Fitting a minibinder to NAD(P)H-dependent oxidoreductase subunit E

The covered surface of this alphaproteobacterial target combines helices near the start of its chain with loops and a short strand much further along. The binder lays two helices against it. All structures and outcomes here are model predictions, and experiments might show something different.

Target sequence: MEAFIESWTARHGATRDQLLPLLHAVQKEAGYIDDAQVPLIAQALNLTRADVHGVITFYHDFRRVPPGRHIVKLCRAESCQSRGGAAVEHKAAQILGVAMGETRSDGQLSLEPVYCLGLCAIGPNALVDGRPVAGIDAKVLERIAAEMAA

Starting binder: SHFLKKQLKFYDKKLTIIEKQLKITMEEIEITKRLIKSSSGKKQKKYQKKLLALMEKYWILDKKYDFYFKKFHEVYVKIKKLAA

Predicted complex (target, then binder):
Amino acid sequence: MEAFIESWTARHGATRDQLLPLLHAVQKEAGYIDDAQVPLIAQALNLTRADVHGVITFYHDFRRVPPGRHIVKLCRAESCQSRGGAAVEHKAAQILGVAMGETRSDGQLSLEPVYCLGLCAIGPNALVDGRPVAGIDAKVLERIAAEMAA
Amino acid sequence: SHFLKKQLKFYDKKLTIIEKQLKITMEEIEITKRLIKSSSGKKQKKYQKKLLALMEKYWILDKKYDFYFKKFHEVYVKIKKLAA
């Protein structure tokens, strides 16, 4: 991770305005922000550990614990709920084998909420490992489950 | 070495191009989100389908970025080891 942070800042600059981009890059590489990385990030950008920790805790995007190997985010916006999103969420728990907000016991899958995709009129919608998917139903969920089992 | 520094410049150039494409795509996403907010009915659905396509394009570009950044990082580490 230290070499990753170094190569990243060598390309993007070692300045304060790079904190959010660097945190996203670290989370993308490792899946989460380990406490051990906070001092390294702070040193790389000439910030305090408190500066870095404050940004991590202020934004909801950052994880402090490892997620599942795969991440499925289901839209829980009110307009998606009115289009059958609650039924889809229930089916996702059954088909994927994991409750909303949890990581499956085998570590393969985390199921998370997402709210502001902007896709509600063509929903219900999801992000599957960051890829947007519209029109989620049981058939699509079963295909996702099979792809993740492989 | 000279070969490694040429490789690093090559990957840096690829990453710069992809960064420009990511920025343009994100700007199009934000414009489309504003059009969604100011529209309704079938027009709004058309913009939402456009938003989905733009988000998929962003995802594809982001994966390309990851590929070339991994290559850049590998070369960077090799150069650093030779300087030690």

Each trial alters the parent sequence, meaning the best design so far. Swapped residues always belong to the binder, and the residues they touch belong to the target.

Problem 1. Glu19 pairs with the target's Arg11 and hydrogen-bonds to His12, while Phe72 rests against Arg11. Does alanine in place of Glu19, with leucine in place of Phe72, help or harm predicted binding?

Solution. It harms it. Alanine makes no lasting contact and leucine only grazes Arg11. Either loss could be responsible.

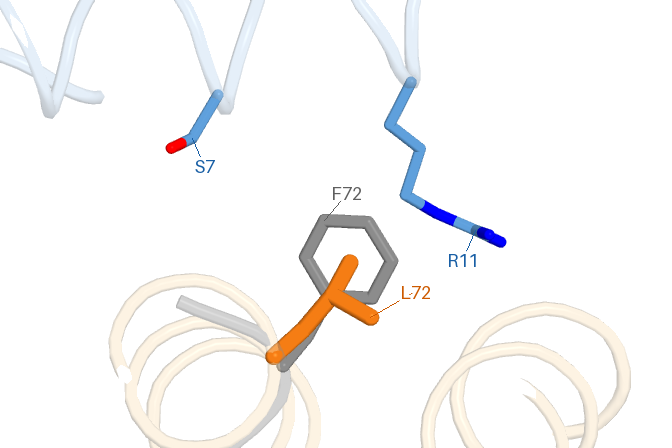
Leucine in place of Phe72 near Ser7 and Arg11, with the old side chain gray, the new one orange and target residues blue. In every panel, a dashed line is a polar contact in that particular model; only those that persist from model to model count as bonds in the text.

Problem 2. Tyr76 lies against the target's Glu6, Ser7 and Ala10. With asparagine there, is the variant predicted to bind more strongly or more weakly?

Solution. Neither; it is about on par. Asparagine hydrogen-bonds to Ser7, perhaps offsetting the lost packing.

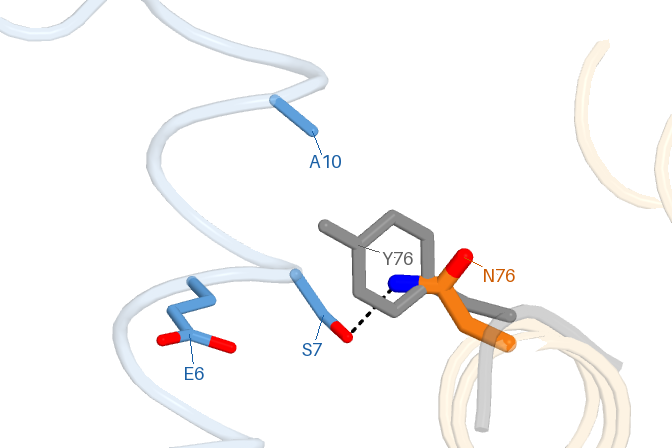
Asparagine in place of Tyr76, near Glu6, Ser7 and Ala10.

Problem 3. Consider histidine in place of that same Tyr76. Is it worth it?

Solution. Probably, yes: a gain in binding is predicted, and this becomes the parent sequence. Histidine both hydrogen-bonds to Ser7 and packs against it, a combination that may explain its edge over tyrosine and asparagine.

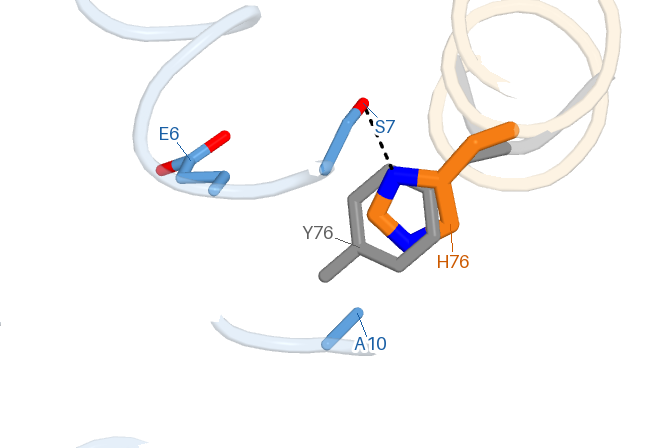
Histidine in place of Tyr76, near Glu6, Ser7 and Ala10.

Problem 4. On the second helix, Leu52 and Met55 cover the target's Leu119 and Pro132, with Leu52 also reaching Ile122. Is predicted binding lower or higher with aspartate in place of Leu52 and isoleucine in place of Met55?

Solution. Much lower. Neither newcomer holds a contact, and the binder's Gln48 loses its hydrogen bonds to the target backbone. A charge probably suits this nonpolar patch poorly, though isoleucine may share the blame.

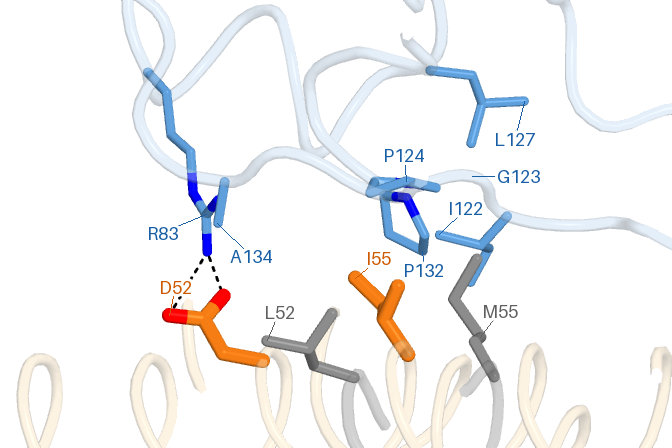
Aspartate in place of Leu52 and isoleucine in place of Met55, near Ile122, Pro132 and Ala134.

Problem 5. Lys45 only brushes the target's Ala121 and Ile122. Does tryptophan in its place help or harm predicted binding?

Solution. Neither, really. The ring settles against Ile122, but this peripheral contact seems to add little.

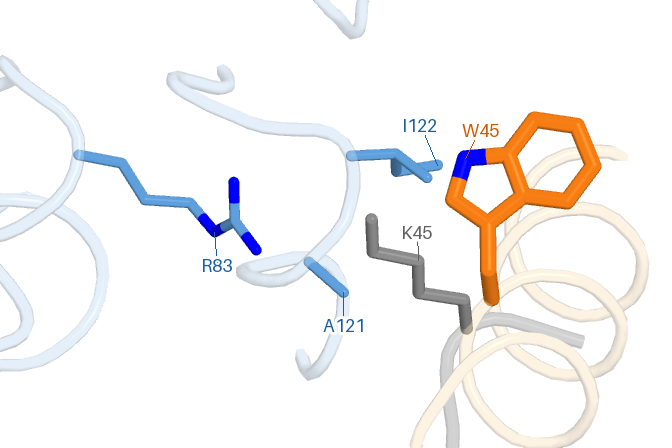
Tryptophan in place of Lys45, near Arg83, Ala121 and Ile122.

Problem 6. Glu19 engages the target's Arg11 and His12, and Phe69 sits among Phe4, Ser7, Trp8 and Arg11. Does tyrosine in place of Glu19, with leucine in place of Phe69, give a stronger or weaker predicted binder?

Solution. Far weaker. Both positions lose their contacts, and the binder's His76 loses its bond to Ser7. Leucine may be too small for this aromatic patch, but the missing salt bridge could also matter.

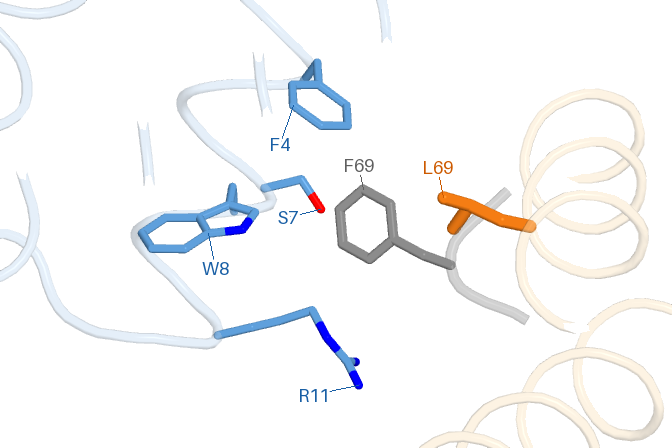
Leucine in place of Phe69, near Phe4, Ser7, Trp8 and Arg11.

Problem 7. Phe72 leans on the target's Ser7 and Arg11. Would lysine in its place be worthwhile?

Solution. Probably not; binding is predicted to fall sharply. Lysine brings positive charge close to Arg11, and the binder's His73 and His76 lose contacts with Ser7. Repulsion and the missing ring probably both contribute.

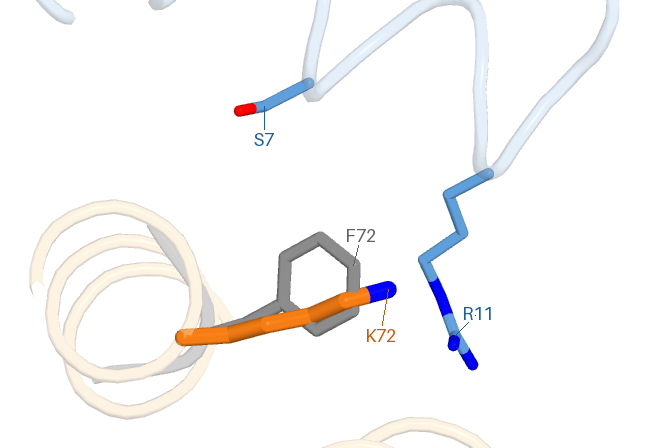
Lysine in place of Phe72, near Ser7 and Arg11.

Problem 8. Tyr65 hydrogen-bonds to the target's His12. Is predicted binding lower or higher with phenylalanine in its place?

Solution. Higher, and the swap joins the parent sequence. The ring now packs against Trp8, and the binder's Thr16 gains a hydrogen bond to Arg11. Tyrosine's hydroxyl may have been an awkward fit.

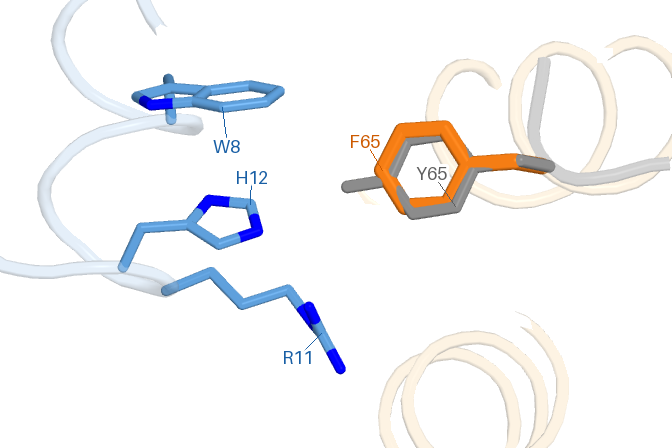
Phenylalanine in place of Tyr65, near Trp8, Arg11 and His12.

Problem 9. Leu15, on the first helix, touches the target's Arg11, and Asp62 pairs with Lys28. Does isoleucine in place of Leu15, with arginine in place of Asp62, help or harm predicted binding?

Solution. Neither, really. Isoleucine keeps the contact, while arginine merely skims His24 and Ala25. A new salt bridge from the binder's Lys70 to Glu29 may compensate for the lost one.

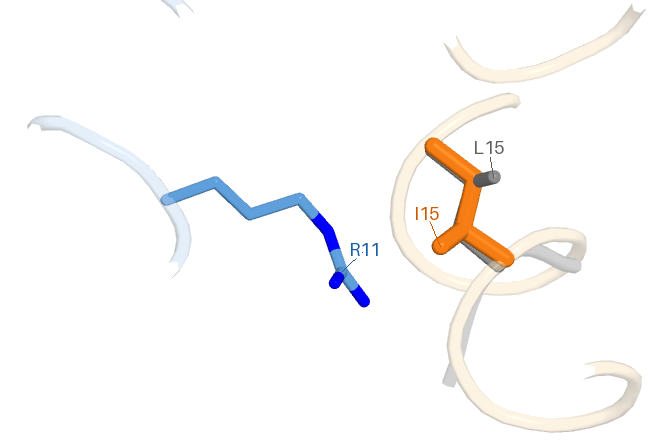
Isoleucine in place of Leu15, beside Arg11.

Problem 10. Lys78 has no lasting contact with the target. Is a variant with glutamate there expected to bind more strongly or more weakly?

Solution. About the same. Glutamate makes no contact either, so the charge reversal probably goes unfelt.

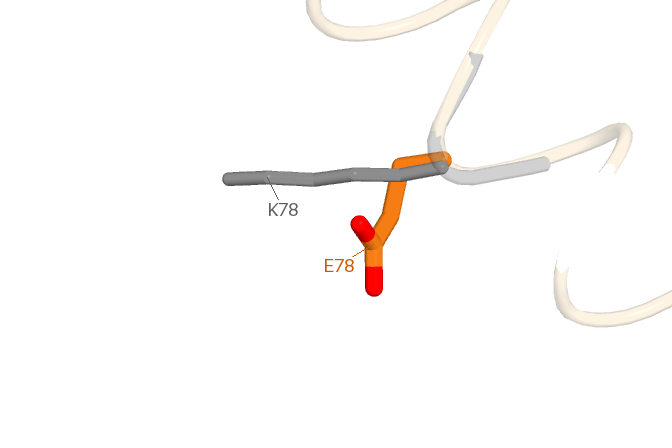
Glutamate in place of Lys78, with no target residue close enough to draw.

Problem 11. Asp62 forms a salt bridge with the target's Lys28. Is glutamate in its place worth having?

Solution. Not for binding; no change is expected. The longer acid keeps the same bridge.

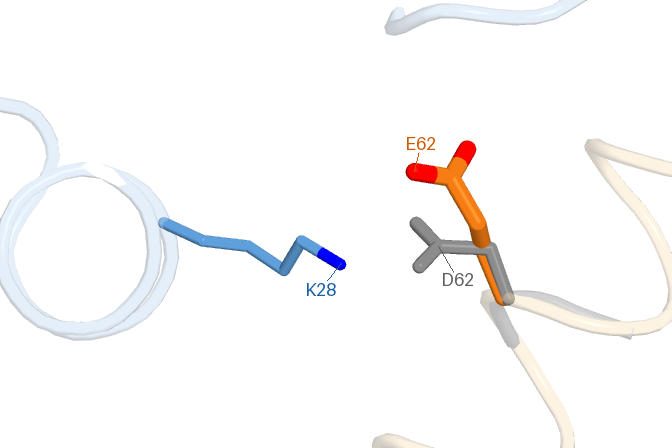
Glutamate in place of Asp62, beside Lys28.

Problem 12. Gln48 nestles into a target loop, hydrogen-bonding to the backbone of Gly118 and Ala121, while Phe72 touches Ser7 and Arg11. Is predicted binding lower or higher with tyrosine in place of Gln48 and glutamine in place of Phe72?

Solution. Far lower. Tyrosine lies against Leu119, Ala121 and Ile122 without those bonds, and glutamine hardly reaches Arg11. Both ends of the interface lose contacts, so neither swap can be singled out.

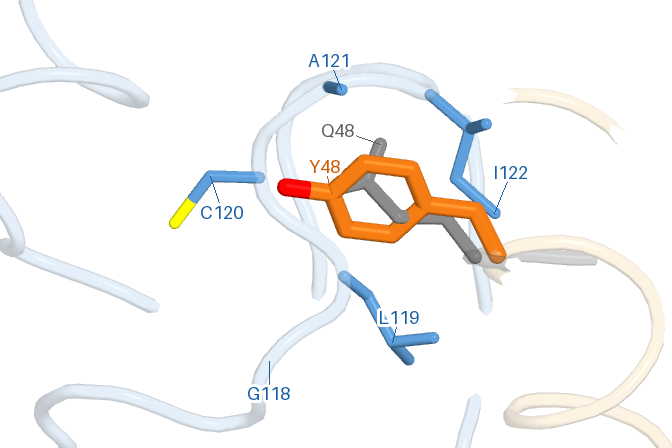
Tyrosine in place of Gln48, beside the loop from Gly118 to Ile122.

Problem 13. His73 touches the target's Ala3 and Phe4 and hydrogen-bonds to Ser7. Does arginine in its place help or harm predicted binding?

Solution. Neither. Arginine still covers Phe4 and Ser7 and trades the hydrogen bond for a salt bridge to Glu29, apparently an even exchange.

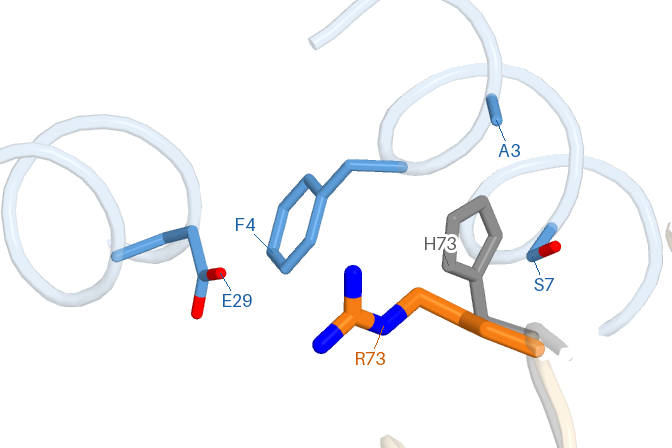
Arginine in place of His73, near Ala3, Phe4, Ser7 and Glu29.

Problem 14. Phe65 rests on the target's Trp8. Does histidine in its place make a stronger or weaker predicted binder?

Solution. The two are about level, although histidine holds no steady contact. Packing on Trp8 therefore seems insufficient to explain phenylalanine's earlier advantage over tyrosine.

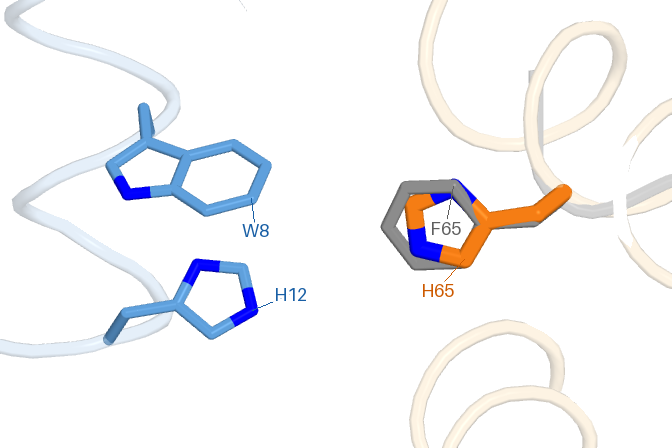
Histidine in place of Phe65, near Trp8 and His12.

Problem 15. Trp59 hydrogen-bonds to the backbone of the target's Asp129 and covers Gly130 and Arg131. Is glycine in its place worth trying?

Solution. Not for binding, which is predicted to stay about the same. All those contacts vanish, and the structure does not explain why this costs so little.

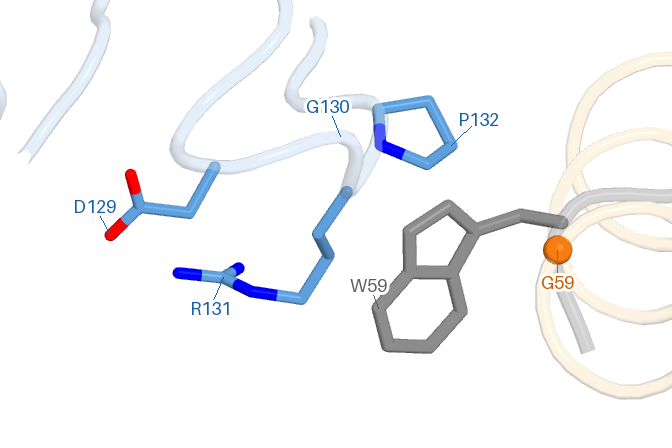
Glycine in place of Trp59, near the stretch from Asp129 to Pro132.

Problem 16. Gln44 grazes the target's Ala121, and Asp66 packs and pairs with Lys28. Is predicted binding lower or higher with asparagine in place of Gln44 and proline in place of Asp66?

Solution. Neither; it is essentially the same. Asparagine still grazes Ala121, while proline, usually awkward in a helix, lets go of Lys28. This salt bridge appears dispensable.

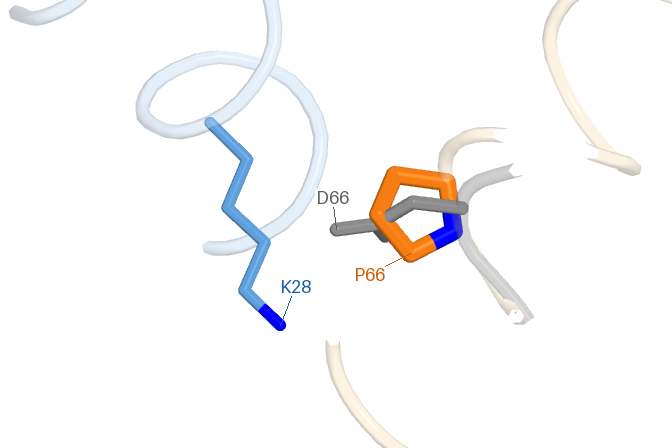
Proline in place of Asp66, near Lys28.

Problem 17. Ser39, in the binder's loop, has no lasting target contact, while Asp66 pairs with Lys28. Does threonine in place of Ser39, with phenylalanine in place of Asp66, help or harm predicted binding?

Solution. It helps, and both swaps enter the parent sequence. Threonine stays clear of the target, and phenylalanine lies against Lys28. The binder's Phe69 now reaches His12, and its Lys70 pairs with Glu29. A ring could suit lysine's nonpolar stem, but neither swap is tested alone.

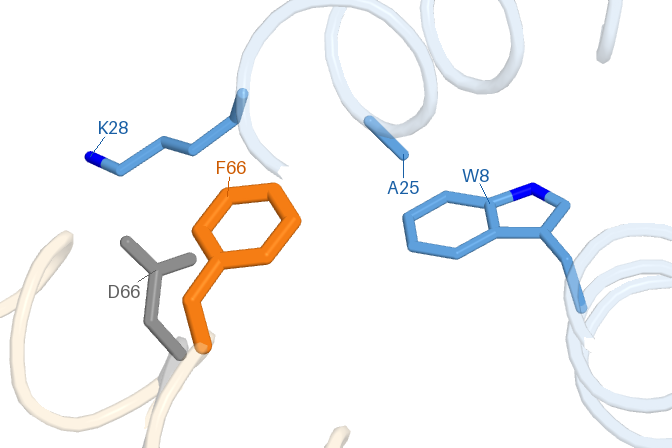
Phenylalanine in place of Asp66, near Trp8, Ala25 and Lys28.

Problem 18. Leu51 covers the target's Gly118 and Leu119, and Phe72 rests on Arg11. Is a variant with tyrosine in place of Leu51 and threonine in place of Phe72 predicted to be stronger or weaker?

Solution. Much weaker. Tyrosine keeps Leu119 and hydrogen-bonds to the backbone of Leu117, but the binder's Gln48 loses its bond to Gly118. Threonine makes no steady contact. Earlier trials point to the loss of Phe72, though tyrosine may contribute.

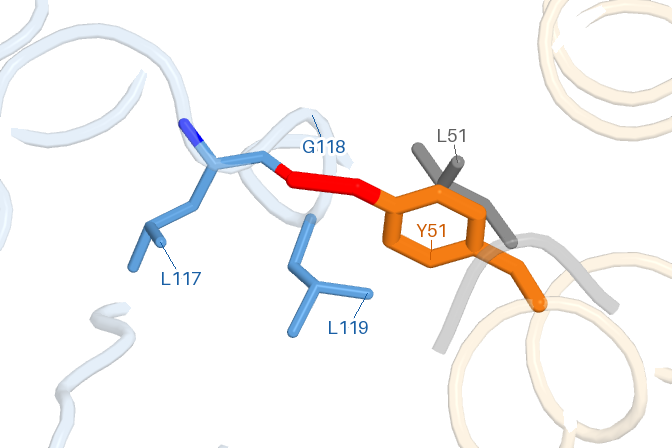
Tyrosine in place of Leu51, near Leu117, Gly118 and Leu119.

Problem 19. Lys49 lies against the target's Ile122. Is arginine in its place worth it?

Solution. Not for binding; no change is predicted. Arginine keeps the contact, presumably because either long side chain serves.

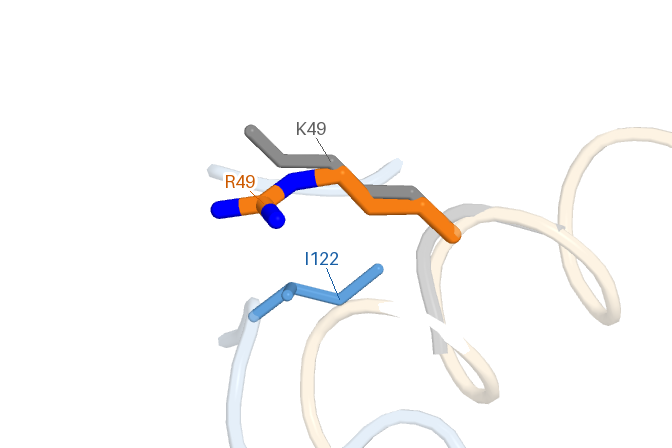
Arginine in place of Lys49, beside Ile122.

The best design comes from trial 17 and carries Thr39, Phe65, Phe66 and His76. It is predicted to bind far better than the starting binder, and its interface is modelled with confidence.

Final binder: SHFLKKQLKFYDKKLTIIEKQLKITMEEIEITKRLIKSTSGKKQKKYQKKLLALMEKYWILDKKFFFYFKKFHEVHVKIKKLAA

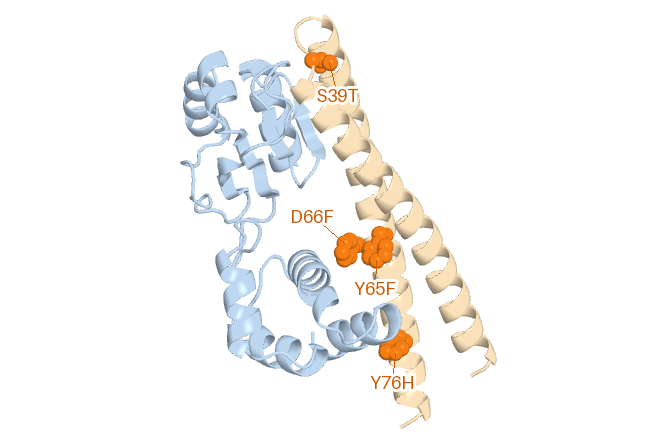
The final complex, with the target pale blue, the binder pale orange and side chains that differ from the start as orange spheres.

Against the target's helices, the predictions favor rings. The clearest case is the binder's Phe72 on the target's Arg11: every variant lacking it fares worse, and positive charge there is best avoided. They also favor histidine at binder position 76 beside Ser7, and phenylalanine over tyrosine at 65, where histidine serves too. Evidence from paired swaps supports Phe69 beside the target's Phe4 and Trp8, Phe66 against Lys28, and Glu19 as a partner for Arg11.

At the target's loops and strand, the predictions favor keeping the binder's nonpolar Leu51, Leu52 and Met55 over Leu119 and its surroundings, with Gln48 bonding to the backbone, although these too are changed only in paired swaps. Charge at position 52 and bulky rings at 48 or 51 look risky. Binder positions 45, 49, 59, 62, 73 and 78 tolerate the swaps tried, so making a contact does not by itself make a residue essential.